Engineer: The target is an NAD(P)-binding domain-containing protein from Streptomyces: MTTVTLLHPGAMGAEVGAQAHRAGTRVLHVPTGRGSASVERARKAGLEAAESLGSALAVSDLVLSICPPHAAEDVAREVLEHAFTGVYVEANAISPDRALRIDAACRERGVVMVDGSIIGAPPPPDRTAPRGST

The starting nanobody, numbered sequentially along its chain, is: QVQLVESGGGLVQAGGSLRLSCGASGTTIIPIYNGWYRQASGKQRELVASIYNAGRTAYADSVKGRFTISRDNAKNTVYLQMNSLKPEDTAVYYCKAILFEGFKFSAYWGQGTQVTVSS

Modelled complex:
């Protein structure tokens, strides 16, 4: 079974997490330090609570980053401080410069960053391909 | 069901070349991620090269300039061209694929192919 750590279940994150859960993916969230509304969205979405980021990452094949764009680098940094060797799906609407910084940080730690636009996020503003899903 | 099958491994002299292939069967979905990993006896598995659906590639420092990952979407096959092989490249090589469709993530590993580089 493929296991995903979702960071974090805001409105969009919880909806994507719920759909992944219904489709048969094990989806974890990390309630530590999150407000009660976030925790409740995760519960309603069927997400599994992990005790810590470290314990979630230890069992996860992927991280799915869905957060406010300004938090994207901080979320990546927190993940990379752990011994995570999986795939990091960057699904935030961030600038190309910020995406390149996250990609570089991932590569330094042996983590592969994947553009999360395929999960239904809008393409980056400088993409030449038509917007849409594949 | 989806299966990954590696081929192209074998015994080769130092300085030689090999081309590994990893074919995916049981799906027409193009992976969002493909990776080649290797594990030498008594060591941890390490990422060697990766490619994802946008065509970006990444390489371990130890293989940069010698190894090239590529992908043929029509055959749903990923390749690892290994040039200027060294004895320290000796390992079991594994391919990995991650698929995404219908909001489901699915990770697959091949069973591995042995590469042995003699001095």
């Amino acid at each position: 079974m493929t296991t995903v750590t979702l960071l974090h279940p805001g409105a969009m994150g919880a909806e994507v997490g719920a759909q992944a859960h219904r489709a048969g993916t094990r989806v974890l969230h990390v309630p530590t330090g999150r407000g009660s509304a976030s925790v409740e969205r995760a519960r309603k979405a069927g997400l599994e609570a992990a005790e810590s980021l470290g314990s979630a990452l230890a069992v996860s094949d992927l991280v799915l980053s869905i957060c406010p764009p300004h938090a994207a680098e901080d979320v990546a940094r927190e993940v990379l401080e752990h011994a995570f060797t999986g795939v990091y799906v960057e699904a935030n609407a961030i600038s190309p410069d910020r995406a390149l910084r996250i990609d570089a940080a991932c590569r330094e730690r042996g983590v592969v960053m994947v553009d999360g636009s395929i999960i239904g996020a809008p393409p980056p503003p400088d993409r030449t391909a038509p917007r849409g899903s594949t | 069901q989806v299966q990954l099958v590696e081929s192209g491994g074998g015994l080769v002299q130092a300085g030689g070349s090999l081309r590994l292939s990893c074919g995916a069967s049981g799906t027409t979905i193009i992976p969002i991620y493909n990776g080649w990993y290797r594990q030498a006896s008594g060591k941890q598995r390490e990422l060697v090269a990766s490619i994802y659906n946008a065509g970006r590639t990444a390489y371990a420092d130890s293989v940069k300039g010698r190894f090239t990952i590529s992908r043929d979407n029509a055959k749903n096959t990923v390749y690892l061209q290994m040039n200027s092989l060294k004895p320290e490249d000796t390992a079991v090589y594994y391919c990995k694929a991650i698929l995404f469709e219908g909001f489901k993530f699915s990770a697959y590993w091949g069973q591995g192919t042995q590469v042995t580089v003699s001095s």

Analyst: Every structure and binding outcome here comes from computation, not from experiment.

Engineer: Round one makes Y33P/I98P, in the binder's CDR1 and CDR3. What happens?

Analyst: The modelled interaction gets weaker, and the variant has no reliable pose. In the baseline, Y33 rests on target V87, V112 and V114, and I98 on target L62 and V87, all hydrophobic strand residues. Proline has less reach and restricts the backbone, so either edit could disturb that fit.

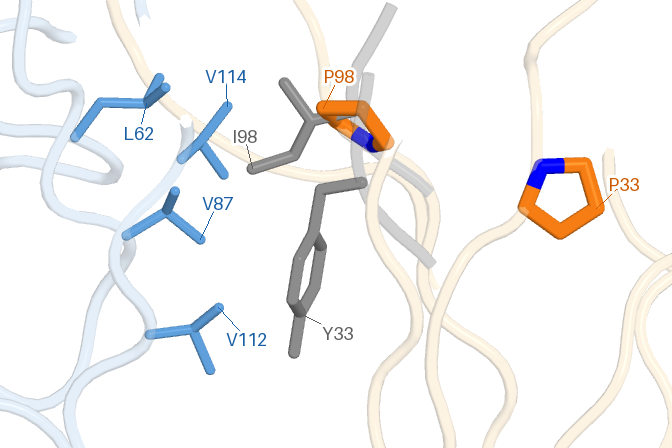
Y33P/I98P laid onto the earlier pose near target L62, V87, V112 and V114, with old side chains gray, new ones orange and target residues blue. Here and below, any dashes link polar atoms that lie close in one sampled model; only those that persist from model to model count as bonds in the text.

Engineer: What about A58E in CDR2 with F103V in CDR3?

Analyst: A58E/F103V is expected to reduce affinity. Binder A58 lies against target R107, and binder F103 against target V16 and Q19. Glutamate might seem a natural partner for arginine, but the variant cannot be placed confidently, so nothing supports a salt bridge. Crowding at 58 and the lost ring at 103 are both possible causes.

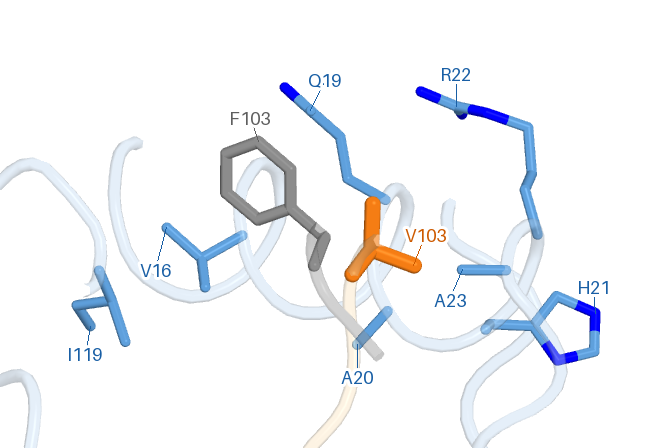
F103V laid onto the earlier pose, with target residues including V16, Q19, A23 and I119.

Engineer: How does Y33V/G102I fare?

Analyst: It is computed to be unfavorable, again with an uncertain pose. Valine is hydrophobic but probably too short to cover target V87, V112 and V114 as tyrosine does. G102, in the binder's CDR3, only grazes target A23, and isoleucine there may hinder a bend that glycine permits.

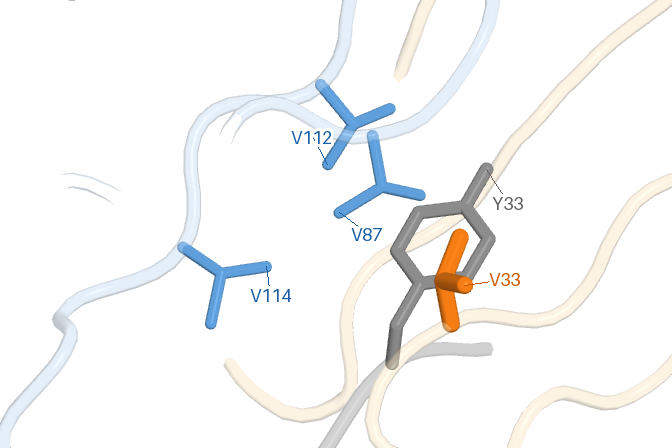
Y33V beside target V87, V112 and V114.

Engineer: Suppose F103V is paired with Y52W in CDR2.

Analyst: The modelled interaction weakens, and no dependable pose emerges. Binder Y52 sits on target V114, where tryptophan may be too bulky, while valine would offer target V16 and Q19 less surface than F103 does. Both pairs containing F103V fall behind, but neither isolates it.

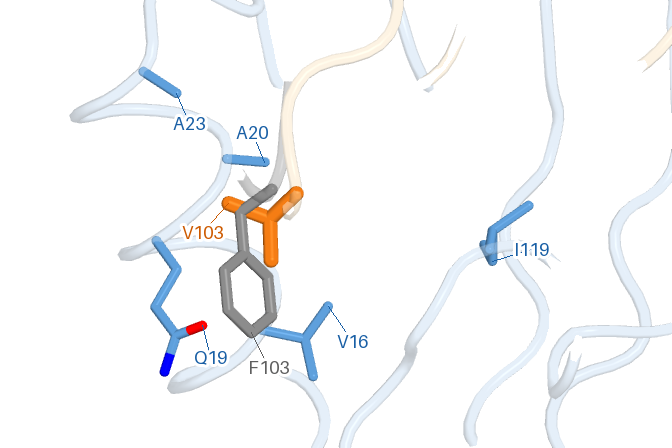
F103V near target V16, Q19, A20, A23 and I119.

Engineer: And K104D alone, in CDR3?

Analyst: That should reduce predicted affinity. Binder K104 leans on target A23, at the end of a helix. Aspartate shortens the side chain and reverses its charge, which may suit a helix's partly negative C-terminal end poorly. With no trustworthy pose for the variant, that remains an inference.

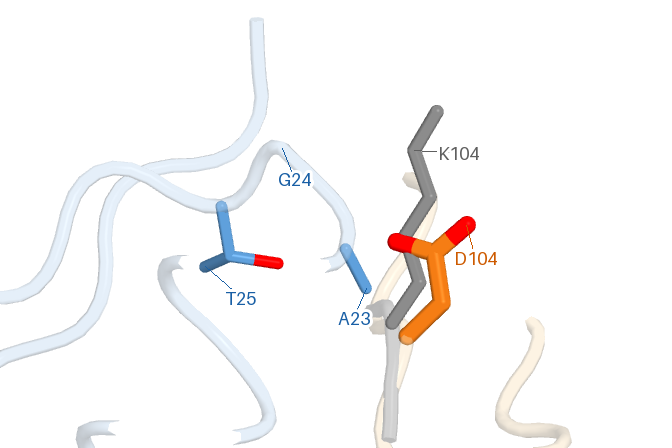
K104D beside target A23, G24 and T25.

Engineer: Next is N34G/G55D, in CDR1 and CDR2.

Analyst: The modelled interaction gets much stronger, and this becomes the baseline. Neither position touches the target consistently, before or after. The gains are nearby: binder Y52 now meets target M113, while binder N53 contacts target V114 and hydrogen-bonds to the backbone of D115. The edits may let CDR2 settle differently, though their contributions cannot be separated.

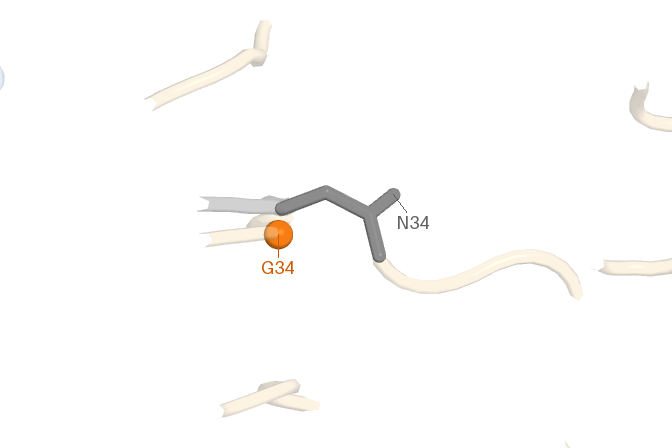
N34G, with no target residue close enough to draw.

Engineer: On that baseline, what does Y52N/L99I do?

Analyst: It is expected to enhance affinity greatly, so both edits carry forward. Binder Y52 hydrogen-bonds to target R107 and covers V112, M113 and V114. The smaller N52 keeps the V112 contact and hydrogen-bonds to the M113 backbone, a natural role for an amide beside a strand.

Binder A58 gains contacts with target R107 and G110, and framework L47 with target T85, although binder N53 lets go of target V114 and D115. Position 99 in CDR3 makes no lasting contact either way. A closer fit around N52 is plausible, but L99I could contribute indirectly.

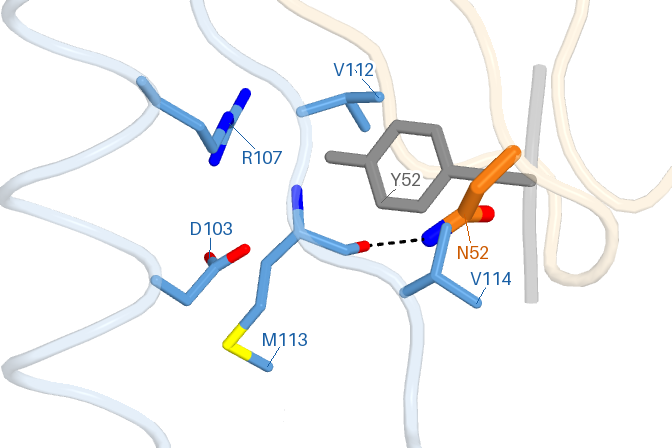
Y52N among target D103, R107, V112, M113 and V114.

Engineer: Now take F103L/F105S, both in CDR3.

Analyst: The pair is computed to be strongly unfavorable. Binder F105 rests on target V4, T25 and L62, with backbone hydrogen bonds to T2 and T25. Serine keeps those bonds but gives up that packing, touching T2 instead. Binder L103 stays on target Q19 and trades I119 for V16 and A20. Binder I98 also loses target L62, and F100 loses I118. Lost hydrophobic coverage is the likely cost.

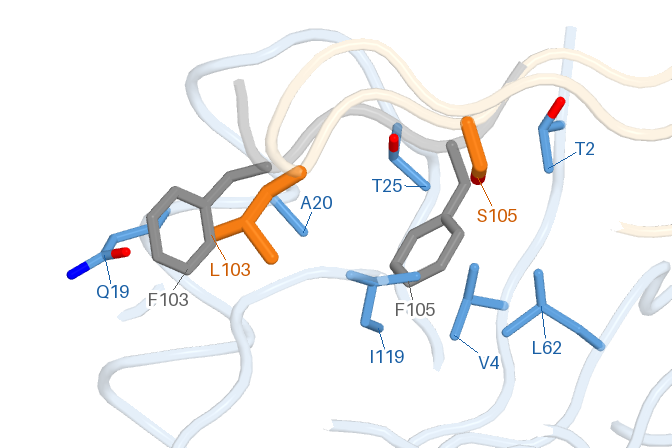
F103L/F105S with target T2, V4, Q19, A20, T25, L62 and I119.

Engineer: What comes of K104Q/F105Y?

Analyst: The modelled interaction gets much weaker. Binder Q104 stays on target A23 and hydrogen-bonds to its backbone, but drops lysine's contact with G24. Y105 keeps the same partners as phenylalanine. Elsewhere, binder I98 leaves target L62 and binder F103 leaves I119, while framework Y37 gains a bond to the target's T85 backbone. These changes don't readily explain so large a drop. A hydroxyl in hydrophobic surroundings might be costly, but F105Y is not isolated.

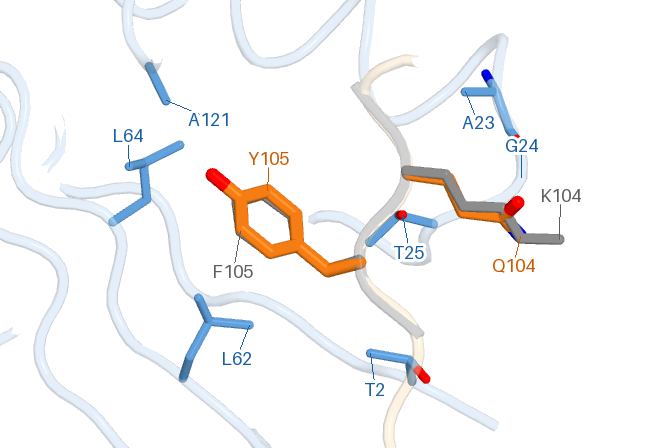
K104Q/F105Y near target T2, A23, G24, T25 and L62.

Engineer: What about A107P, toward the end of CDR3?

Analyst: Expect a large reduction in predicted affinity. Binder A107 makes a backbone hydrogen bond to target T2. Proline still touches T2, but the bond disappears, consistent with proline having no backbone NH to donate. Binder I98 also comes off target L62 and V87. New contacts, including binder F103 with target V16 and P123, apparently fail to compensate.

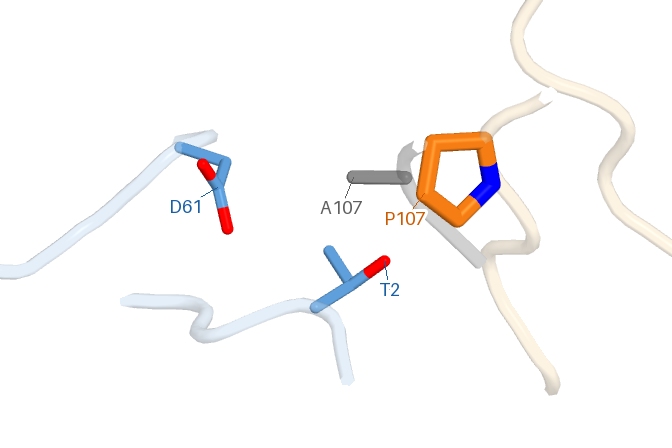
A107P beside target T2 and D61.

Engineer: The next round combines Y33W with S106P in CDR3.

Analyst: That combination is computed to be unfavorable. Tryptophan keeps tyrosine's contact with target V87 but exchanges V112 for V114. Binder position 106 merely brushes target T2 as either residue, yet neighboring F105 loses its backbone bond and packing with target T25. The larger ring may fit less well, or proline may distort the loop.

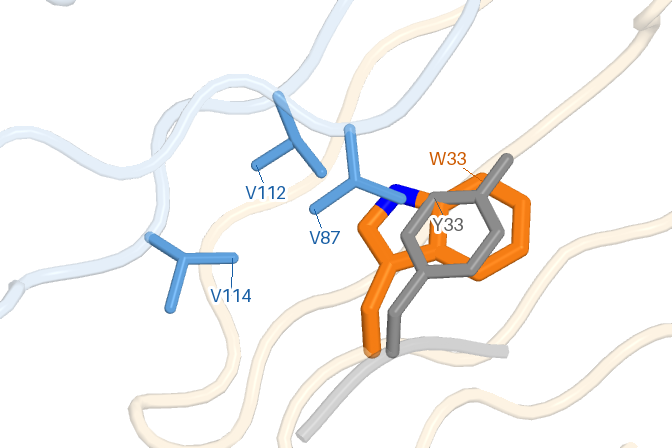
Y33W against target V87, V112 and V114.

Engineer: Does I32Q in CDR1 change anything?

Analyst: The modelled interaction is essentially unchanged, so the baseline stays. Binder I32 touches target V114 and I118, and glutamine keeps only I118. Binder F100 picks up target V89 and V114, and Y37 bonds to the target's T85 backbone, perhaps offsetting the loss. Binder F105 lets go of target T25 here too, so losing that bond need not be decisive.

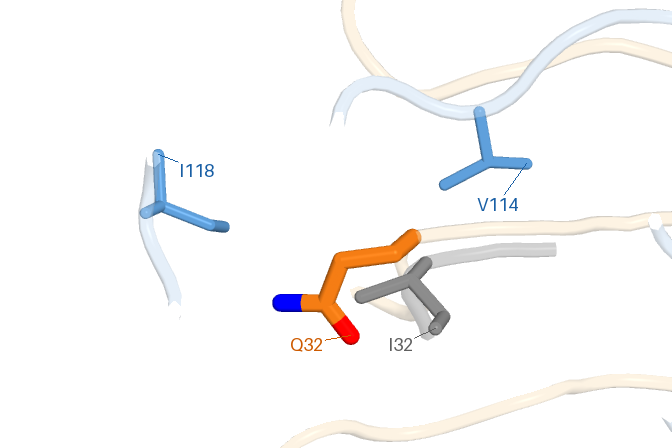
I32Q near target V114 and I118.

Engineer: How about K104V/F105I?

Analyst: Together they are expected to reduce affinity. Binder V104 hardly reaches target A23, whereas lysine lies along A23 and G24. Binder I105 keeps the backbone bond to target T2 and touches V4 and I119, but loses T25 and L62. Binder Y37 and K96 gain bonds to the backbones of target T85 and D61, respectively. Still, these shorter, branched side chains seem to fill the site less well.

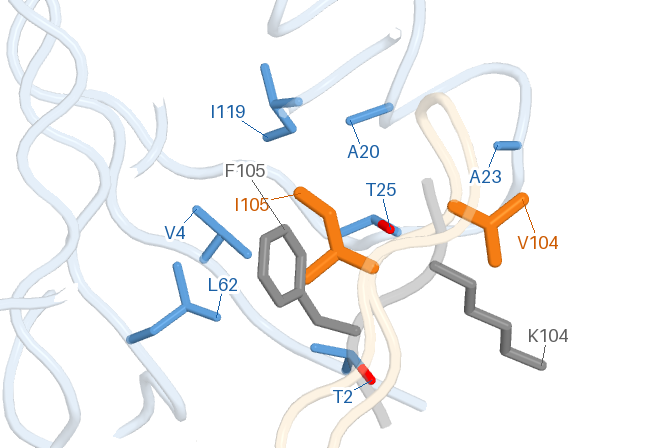
K104V/F105I with target T2, V4, A23, T25, L62 and I119.

Engineer: What does A58G do by itself?

Analyst: It weakens the modelled interaction. Binder A58 nestles among target R107, G110, V111 and V112, while glycine holds no consistent contact. Binder F105 also loses its packing against target T25. Alanine's methyl probably fills a small hollow, and removing it may loosen the backbone too.

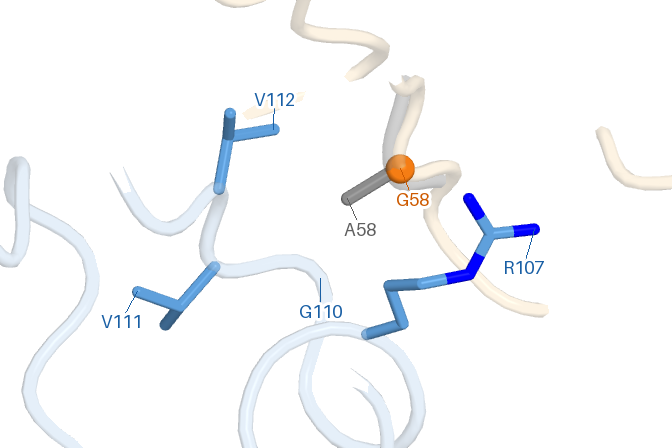
A58G beside target R107, G110, V111 and V112.

Engineer: And N53P in CDR2?

Analyst: N53P is computed to be favorable and joins the baseline. Asparagine only skims target I118, whereas proline's nonpolar ring sits against it and may also steady the loop. Binder Y37 gains the bond to the target's T85 backbone, and binder I98 trades target V87 for D61. The gain comes despite binder F100 losing target I118 and F103 losing I119.

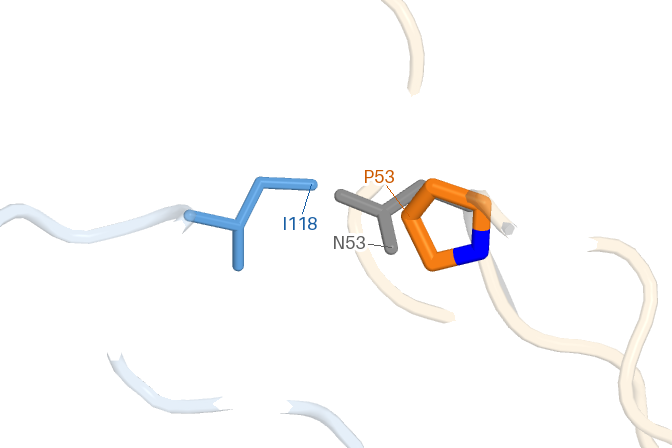
N53P next to target I118.

Engineer: From there, what happens with N52D?

Analyst: The modelled interaction becomes far weaker. Binder N52 touches target V112 and hydrogen-bonds to the M113 backbone, but aspartate barely reaches M113 and V114. It is similar in size, yet charged and without the amide NH₂, so it probably cannot serve as the donor this strand needs. Binder R56 also loses its salt bridge to target D103, and A58 its contact with target V112.

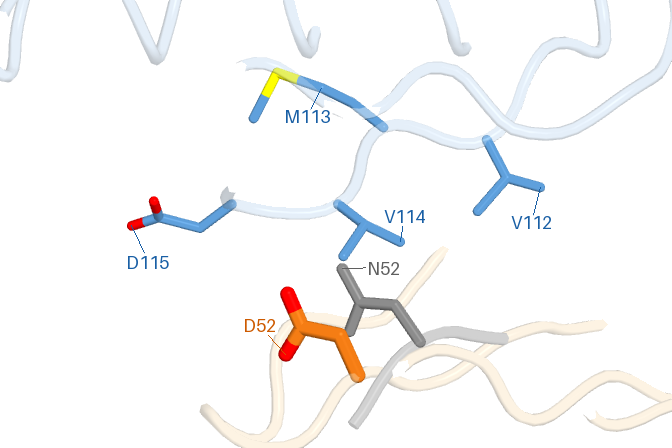
N52D near target V112, M113, V114 and D115.

Engineer: What about Y59G in CDR2 together with I98K?

Analyst: They are expected to reduce affinity sharply, and the pose becomes uncertain. Binder I98 lies on target D61 and L62. Lysine could in principle pair with D61, but it would put a charge beside hydrophobic L62. Binder Y59 scarcely touches target G110, though removing its ring could unsettle the nanobody itself.

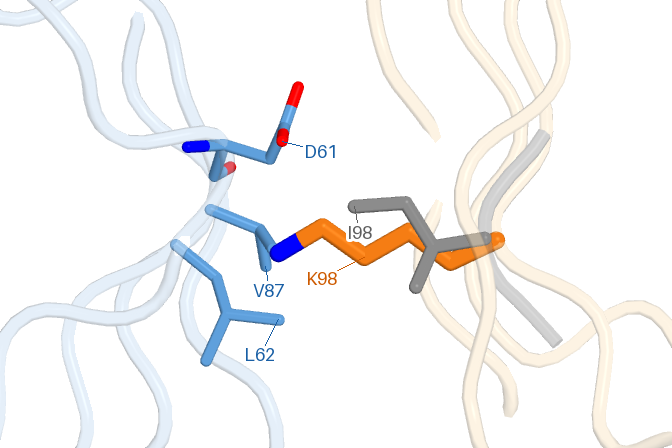
I98K laid onto the earlier pose, with target D61, L62 and V87.

Engineer: And R56Q in CDR2 with I98N?

Analyst: That is computed to be highly unfavorable, and the binder shifts position. Binder R56 forms a salt bridge with target D103 and lies against R107 despite their like charges. Neutral Q56 only grazes target A93, while N98 moves from target D61 and L62 to G116. Binder Y37, S50 and T57 lose their holds on target T85, V112 and R107, respectively. Removing a charged anchor, a hydrophobic one, or both could explain the move.

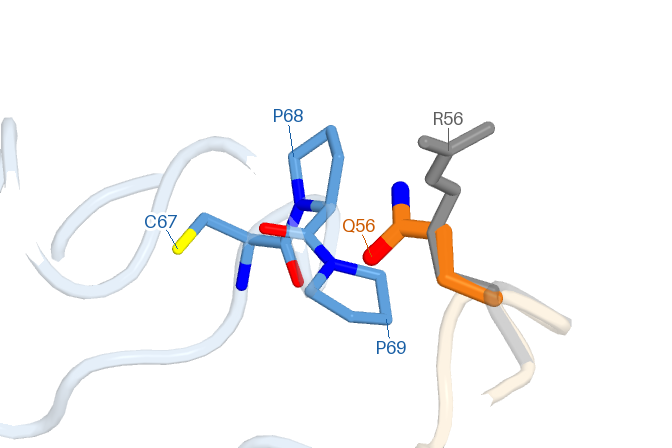
R56Q with the old binder laid onto the new pose, near target C67, P68 and P69.

Engineer: Which design comes out best overall?

Analyst: The one carrying N34G/Y52N/N53P/G55D/L99I, with a confidently modelled interface and much stronger predicted binding than the start: QVQLVESGGGLVQAGGSLRLSCGASGTTIIPIYGGWYRQASGKQRELVASINPADRTAYADSVKGRFTISRDNAKNTVYLQMNSLKPEDTAVYYCKAIIFEGFKFSAYWGQGTQVTVSS

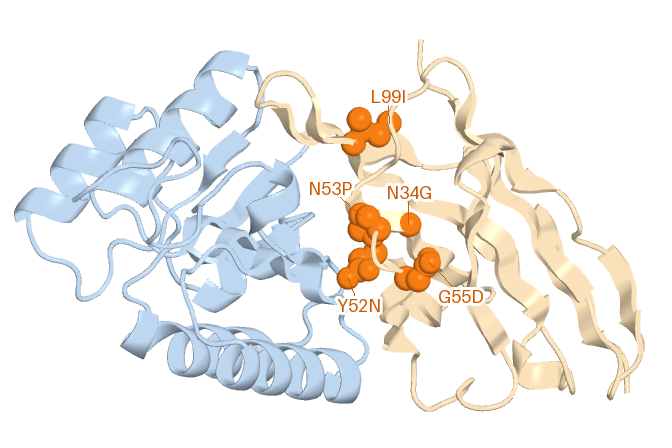
The final complex, with the target pale blue, the binder pale orange and side chains that differ from the start as orange spheres.

Engineer: So what does this target want from a binder?

Analyst: The predictions favor hydrophobic cover for its strands, secured by backbone hydrogen bonds. Binder Y33 covers target V87 and V112, I98 covers L62, and F105 spans V4, L62 and I119. Keeping those side chains and F103 is favored, although they were only changed in pairs. Binder 104 does best as lysine along target A23 and G24, and binder 107 as a residue able to keep the backbone bond to target T2.

In CDR2, the predictions favor a neutral amide at 52 for the target's M113 backbone, proline at 53 against I118, and alanine at 58 beside R107 and V112. Arginine at 56 appears useful opposite target D103. The N34G/G55D pair and possibly L99I help without steady contact, while position 32 tolerates glutamine.

The clearest things to avoid are aspartate at binder 52 or 104, glycine at 58 and proline at 107. The paired edits also argue against shrinking the hydrophobic anchors or making them polar.